# Side-chain changes in a nanobody against a Halanaerobium FeoA family protein

The target was a FeoA family protein from Halanaerobium.

Target sequence: MQLQKKLSLKNIPENSEAEILYVPEHSLLAPLGLRKGKKIKILSSQAWNGPLVVEIEGRQIALAKDIAKDILVRHEVLTHAAI

Starting nanobody sequence, with both chains numbered sequentially: QVQLQESGGGLVQAGGSLRLSCAASGNISSFDVMGWYRQAPGKEREFVAGISDSATSYADSVKGRFTISRDNAKNTVYLQMNSLKPEDTAVYYCAALNISRGKEYWGQGTQVTVSS

This is the structural model for those sequences.
Amino acid sequence: MQLQKKLSLKNIPENSEAEILYVPEHSLLAPLGLRKGKKIKILSSQAWNGPLVVEIEGRQIALAKDIAKDILVRHEVLTHAAI
Amino acid sequence: QVQLQESGGGLVQAGGSLRLSCAASGNISSFDVMGWYRQAPGKEREFVAGISDSATSYADSVKGRFTISRDNAKNTVYLQMNSLKPEDTAVYYCAALNISRGKEYWGQGTQVTVSS
Repeated sequence: MQLQKKLSLKNIPENSEAEILYVPEHSLLAPLGLRKGKKIKILSSQAWNGPLVVEIEGRQIALAKDIAKDILVRHEVLTHAAI
Repeated sequence: QVQLQESGGGLVQAGGSLRLSCAASGNISSFDVMGWYRQAPGKEREFVAGISDSATSYADSVKGRFTISRDNAKNTVYLQMNSLKPEDTAVYYCAALNISRGKEYWGQGTQVTVSS
């Protein structure tokens, strides 16, 4: 059994990769590569509530946490259940 | 203060063409994306087209008929609408986004009416 963890992009750890599952009706994000099915990597997250730095399609983008909180991603966490 | 002003709307017969313009003014150096939404009577506002420095994107209902372009020197975005259909009748809104600050900007809209 494989558990998929749906998380806000805001909460994905630095140096992690995730797959975008949902982007809000703000479809102006699409020309930036922020679309369902795209892969995204968190390069840094600033403690003072500044923007996330992410990599998507080979580009680095500074993304406000207010925008990121509404983007849902799959961070594959393979849970190895010992039986 | 940022302002977006649409122009170019009007009445056109089915099969015709229109070009919409959206001029941005104010502190605009920080827009990452500009584009167009539309809202028909009794319907939800829907995305039409968007443009960034790296790509364009279109709603499926307008692909092949509409073309978005940008003139960075004039801070203006255009929507060329060809092969217009009555279902394209809507108020068209220009929108812009600053992604690092999470700021959205909206124009007041321009009416497009396509008669059969």

Nothing was measured; all structures and effects on binding were computed.

## CDR2 and the CDR3 flanks

Ile51Leu + Ser52His + Leu97Phe was predicted to bind far worse than the starting sequence. Binder Ser52 had hydrogen-bonded to the backbone of target Pro31, which Ile51 only grazed, and Leu97 had rested against target Leu28, Leu29 and Ile67. The mutant had no reliable pose. Either new ring may have crowded the interface, but the changes could not be separated.

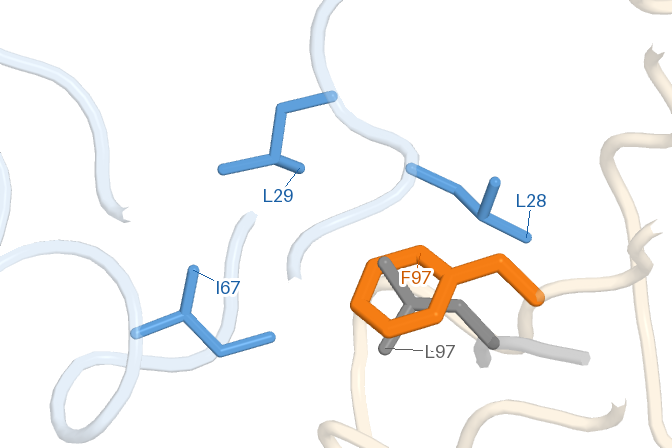
Leu97Phe beside target Leu28, Leu29 and Ile67, with the old side chain gray, the new one orange and target residues blue. Throughout, dashed lines are the polar contacts of just the one model drawn; a bond that most other predictions lack is treated as absent in the text.

With Gly50Phe + Ala55Ile + Glu104His, the modelled interaction became much weaker. In CDR2, Gly50 and Ala55 had lain by target Pro31, while Glu104 in CDR3 had hydrogen-bonded to target His26. No dependable pose emerged. Added bulk near the proline and loss of the hydrogen bond were both possible causes.

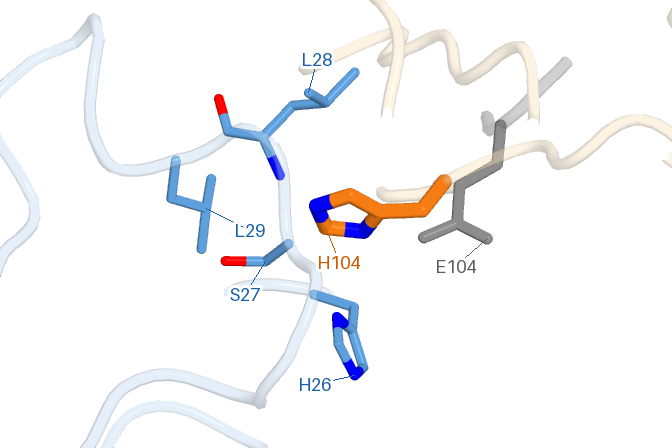
Glu104His with target His26, Ser27, Leu28 and Leu29.

## CDR3 and CDR2 around the target's hydrophobic surface

Ile99Val left predicted binding essentially unchanged and was not kept. This CDR3 residue retained its backbone hydrogen bond with target Ala64 and its contacts with Leu32 and Ile67, while exchanging Ile61 for Leu63. Binder Ser54 gained a hydrogen bond to target Arg59. Valine, one carbon smaller but still branched and nonpolar, apparently served equally well.

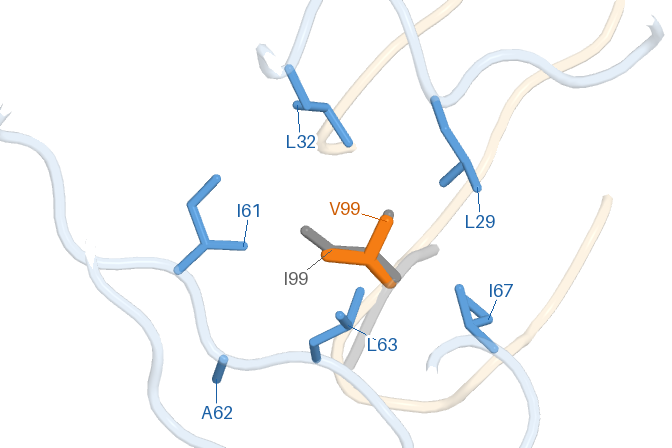
Ile99Val among target Leu29, Leu32, Ile61, Ala62, Leu63 and Ile67.

Ser57Asp + Ala96Leu + Glu104Gln was expected to be a stronger binder and became the parent sequence. In CDR2, Asp57 lay against target Ala30 and Pro31, as serine had. In CDR3, Leu96 made no persistent target contact, where alanine had brushed Leu28, and Gln104 gave up the hydrogen bond to target His26 for a faint contact with Leu28. Binder Ser54 also lost its hydrogen bond to the target Pro31 backbone. These contacts did not explain the gain, and no single change could be credited.

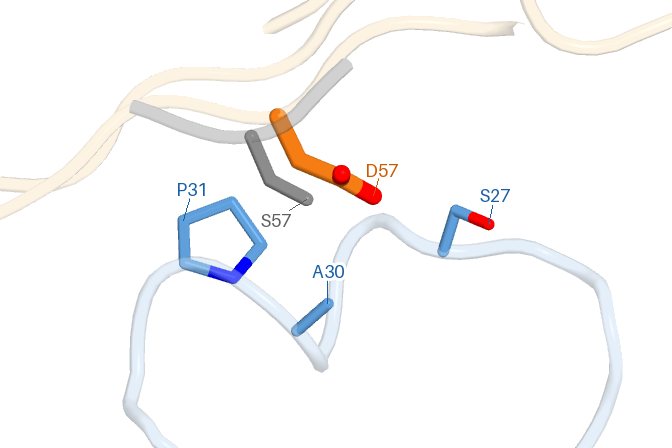
Ser57Asp beside target Ser27, Ala30 and Pro31.

## CDR2 against target Pro31

Gly50Ala was predicted to stabilize the complex and was carried forward. Glycine had only skimmed target Leu28 and Pro31, whereas the new methyl group sat against the proline ring, which binder Val33 no longer contacted. Alanine probably filled a small gap, perhaps one too small for the phenylalanine tried earlier alongside other changes.

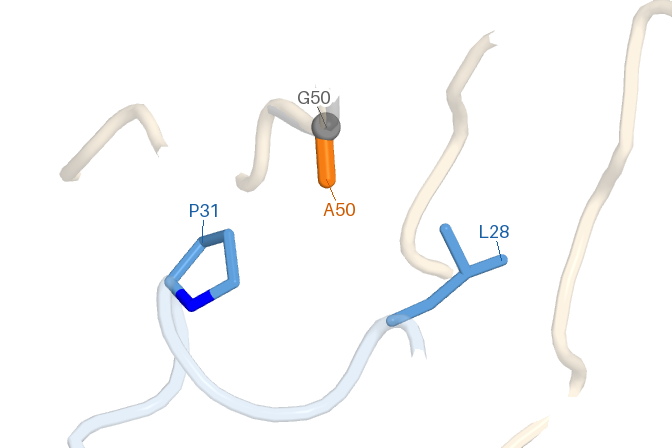
Gly50Ala with target Leu28 and Pro31.

Asp57Glu weakened the modelled interaction, so aspartate stayed. The longer side chain formed a salt bridge with target Arg35 and still touched Ala30, but left Pro31. Framework Phe47 of the binder also lost target Leu28. An ion pair exposed to water often contributes little, and this one apparently did not repay the lost packing.

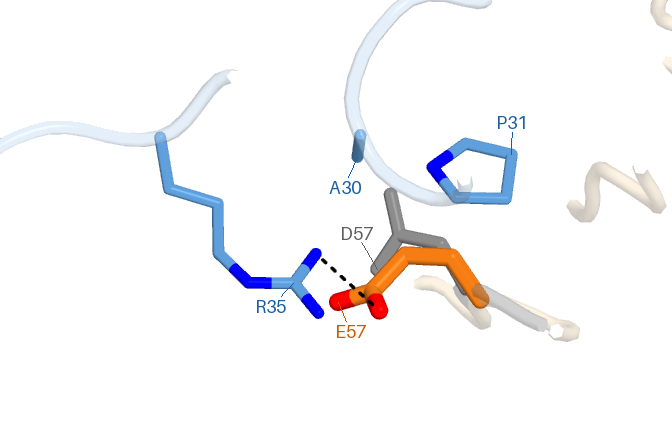
Asp57Glu with target Ala30, Pro31 and Arg35.

## CDR3 between target Leu32 and Ile67

Ile99Val, tried again in the current parent sequence, was predicted to bind better and was retained. Valine kept the backbone hydrogen bond with target Ala64 and the contact with Leu32, and met Leu63 in place of Ile61 and Ile67. Binder Ser54 came to rest against target Arg59. Since the same change had been neutral earlier, its value seemed to depend on the surrounding sequence, perhaps through a small adjustment in how the loops sat.

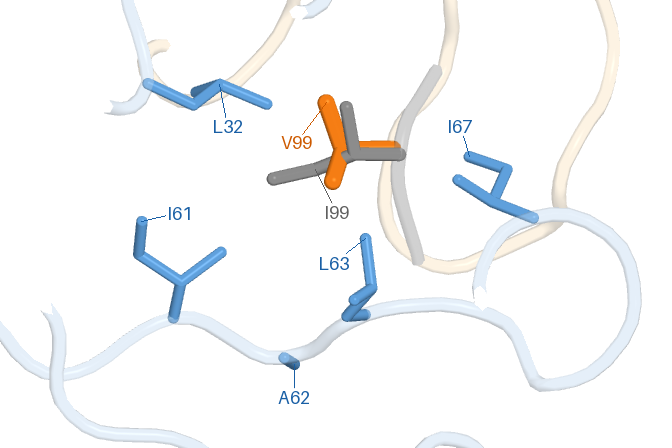
Ile99Val among target Leu32, Ile61, Ala62, Leu63 and Ile67.

Val99Trp was predicted to destabilize the complex severely. Tryptophan touched target Leu63 and Ile67, but lost Leu32 and the backbone hydrogen bond with Ala64, and the pose shifted. Binder Ser52 lost its hydrogen bond to target Pro31, and Phe47 left target His26 and Leu28. New contacts from binder Tyr37, Leu97 and Gln104 to the target's His26–Leu29 loop did not compensate. The indole was probably too large for a site that accepted valine and isoleucine.

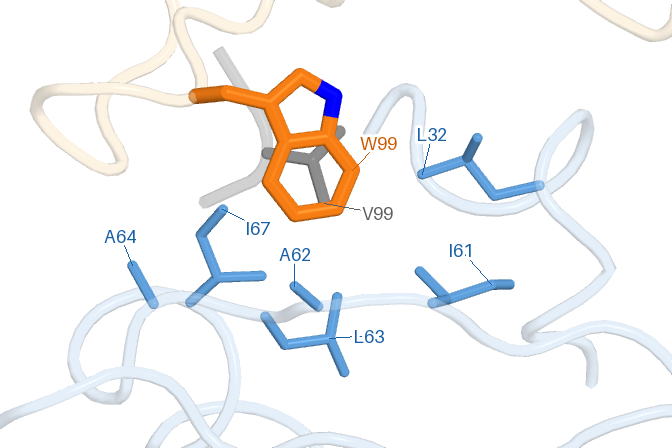
Val99Trp with target Leu32, Ile61, Ala62, Leu63, Ala64 and Ile67.

Gly102Tyr gave what was expected to be a much weaker binder. This CDR3 glycine had made only glancing contact with target Ala64 and Ile67, whereas tyrosine lay against Asp66 and Ile67. Binder Val99 gained target Ile67, but Leu97 lost it, and Gln104 lost target Leu28. The ring may have displaced its neighbors, or the loop may have needed a backbone shape that glycine adopts most easily.

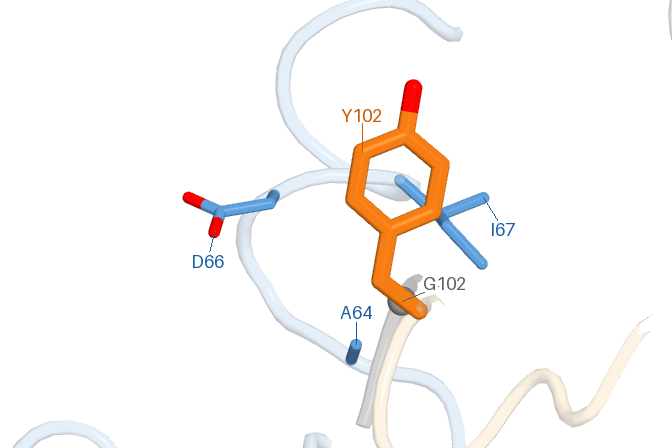
Gly102Tyr beside target Ala64, Asp66 and Ile67.

## The CDR2 and CDR3 rim

For Ser54Ile + Asp57Ile + Gly102Leu, predicted binding was far worse, and the parent sequence stood. Binder Ser54 had hydrogen-bonded to target Arg59, Asp57 had adjoined target Ala30 and Pro31, and Gly102 had lain near target Ala64 and Ile67. The mutant could not be placed reliably. It lacked both the serine hydroxyl and the flexible glycine, and either loss could have contributed.

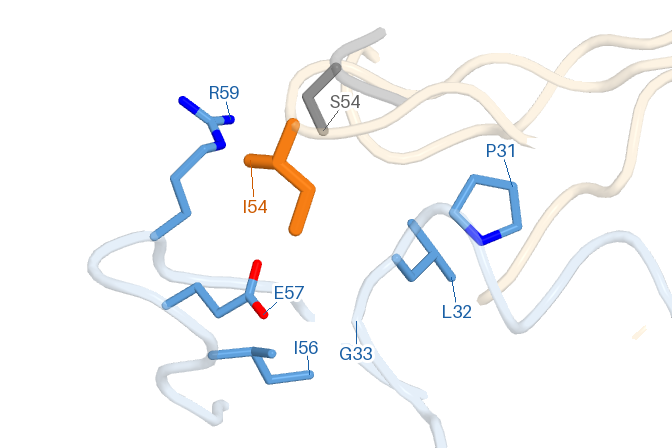
Ser54Ile with target Pro31, Leu32, Gly33, Ile56, Glu57 and Arg59.

Gly102Phe on its own made the modelled interaction much weaker. The light contacts of glycine with target Ala64 and Ile67 gave way to an uncertain pose. Because phenylalanine and tyrosine both fared badly, the tyrosine hydroxyl was unlikely to be the problem; bulk or lost backbone freedom fitted every change tried here.

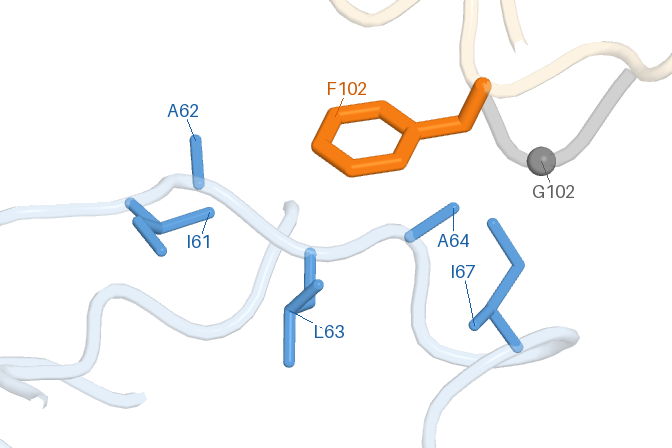
Gly102Phe near target Ile61, Ala62, Leu63, Ala64 and Ile67.

Asp57Val + Leu96Lys + Arg101Phe was predicted to destabilize the complex greatly. Val57 kept the contacts with target Ala30 and Pro31, while in CDR3 Lys96 and Phe101 remained as marginal as their predecessors, near target Leu28 and Ala64 respectively. Binder Phe31, Val33 and Leu97 gained target Ile61, Pro31 and Leu29, in that order, and Phe47 lost target His26. The contacts offered no clear explanation, though all three changes altered charge.

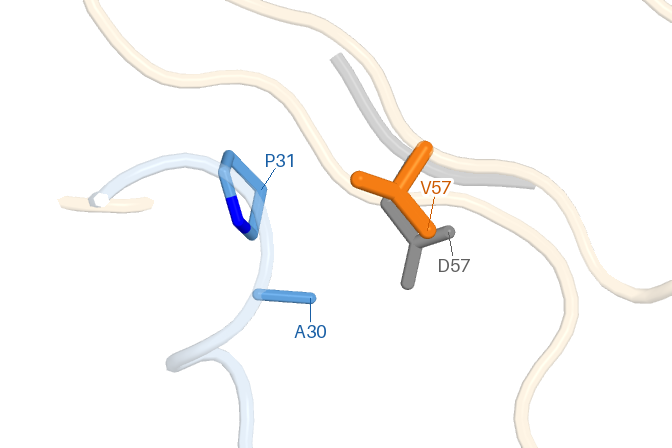
Asp57Val beside target Ala30 and Pro31.

## CDR1 and the neighboring loops

Val33Tyr + Ser100Asn + Arg101Lys was expected to be a far weaker binder. Val33 in CDR1 had sat against target Leu28 and Leu32, Ser100 in CDR3 had touched target Ala62, and Arg101 had grazed target Ala64. No credible pose was obtained. Tyrosine between the two leucines was a plausible source of crowding, but was not tested alone.

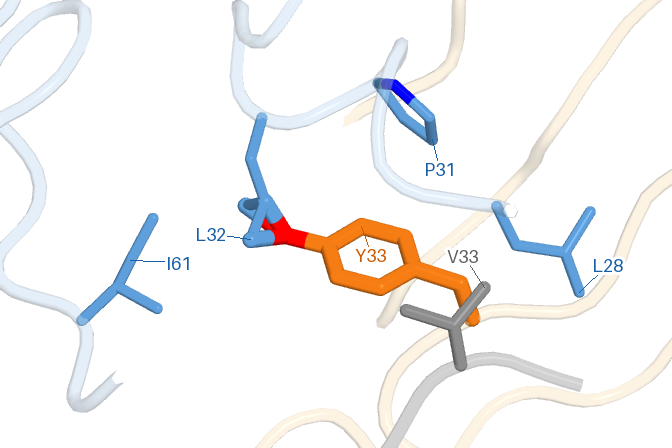
Val33Tyr with target Leu28, Pro31, Leu32 and Ile61.

Ser54Asn made no appreciable difference to the modelled interaction, and serine was kept. Asparagine at this CDR2 position still lay against target Arg59 but no longer hydrogen-bonded to it. That bond therefore seemed dispensable, at least when another small polar residue held the contact.

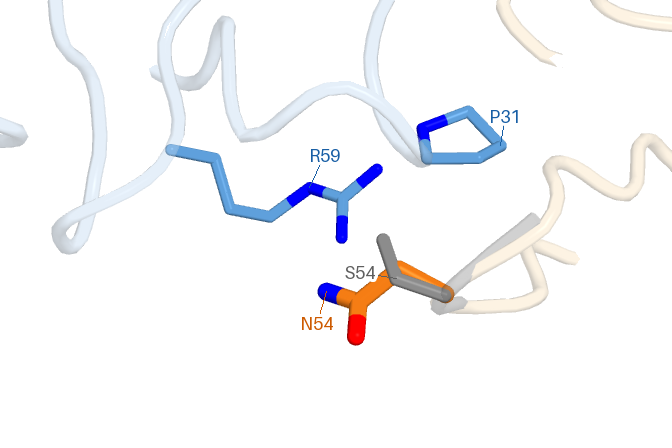
Ser54Asn with target Pro31 and Arg59.

Val33Phe + Ala95His + Ser100Arg was predicted to bind far worse. Binder Val33 and, more loosely, Ala95 at the base of CDR3 had faced target Leu28, while Ser100 had met target Ala62. All three grew larger, and the pose became unreliable. This second aromatic at position 33 was consistent with limited room there, without isolating the cause.

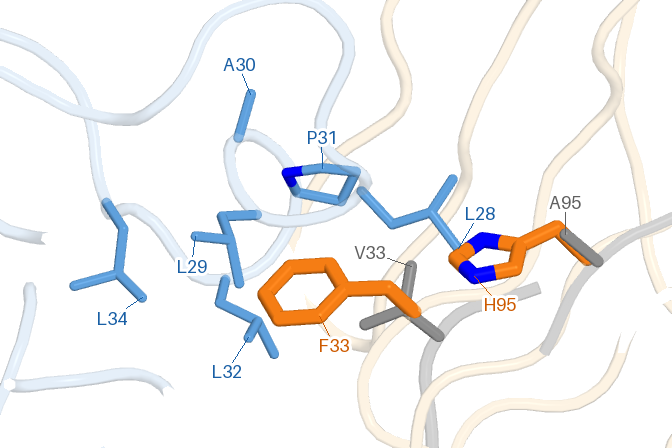
Val33Phe and Ala95His, laid onto the parent sequence's pose, with target Leu28, Leu29, Ala30, Pro31, Leu32 and Leu34.

Gly35Val sharply weakened the modelled interaction. This CDR1 glycine had only just reached target Leu28, and the mutant had no well-defined pose. Valine may have taken space that the leucine needed, or disturbed the nanobody's own packing.

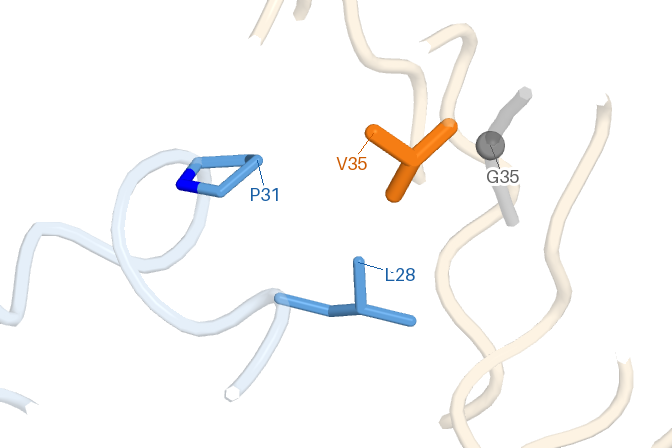
Gly35Val beside target Leu28 and Pro31.

## The resulting interface

The best design carried Gly50Ala + Ser57Asp + Ala96Leu + Ile99Val + Glu104Gln. It was predicted to bind far better than the starting sequence, with a confidently modelled interface.

Its sequence: QVQLQESGGGLVQAGGSLRLSCAASGNISSFDVMGWYRQAPGKEREFVAAISDSATDYADSVKGRFTISRDNAKNTVYLQMNSLKPEDTAVYYCALLNVSRGKQYWGQGTQVTVSS

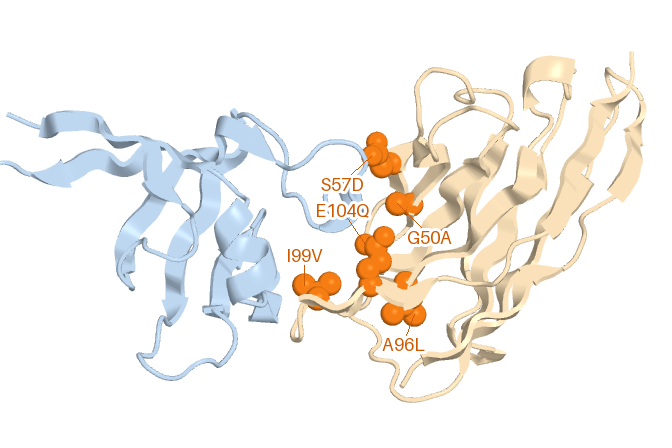
The final complex, with the target pale blue, the binder pale orange and side chains that differ from the start as orange spheres.

The predictions favored a close, largely nonpolar fit around target Leu28, Pro31 and Leu32. Leu28 was surrounded by binder Val33, Leu97, Gln104 and the framework aromatics Tyr37 and Phe47, with Tyr37 also hydrogen-bonding to the target His26 backbone. Pro31 suited short CDR2 side chains: Ala50, Ala55, Asp57 and Ser52, whose hydroxyl bonded to its backbone. Position 99 favored a compact branched residue that met target Leu32 and Leu63 and preserved the backbone hydrogen bond with Ala64, while Ser100 touched target Ala62. Beside target Arg59, position 54 accepted serine or asparagine.

The predictions argued against tryptophan at binder position 99, glutamate at 57, valine in place of Gly35 and aromatics in place of Gly102. Bulky residues at 33, 50 and 52 also looked unfavorable, although they were tried only in combination. A lightly touching glycine did not necessarily mark spare room: the only such replacement predicted to help added a single methyl group.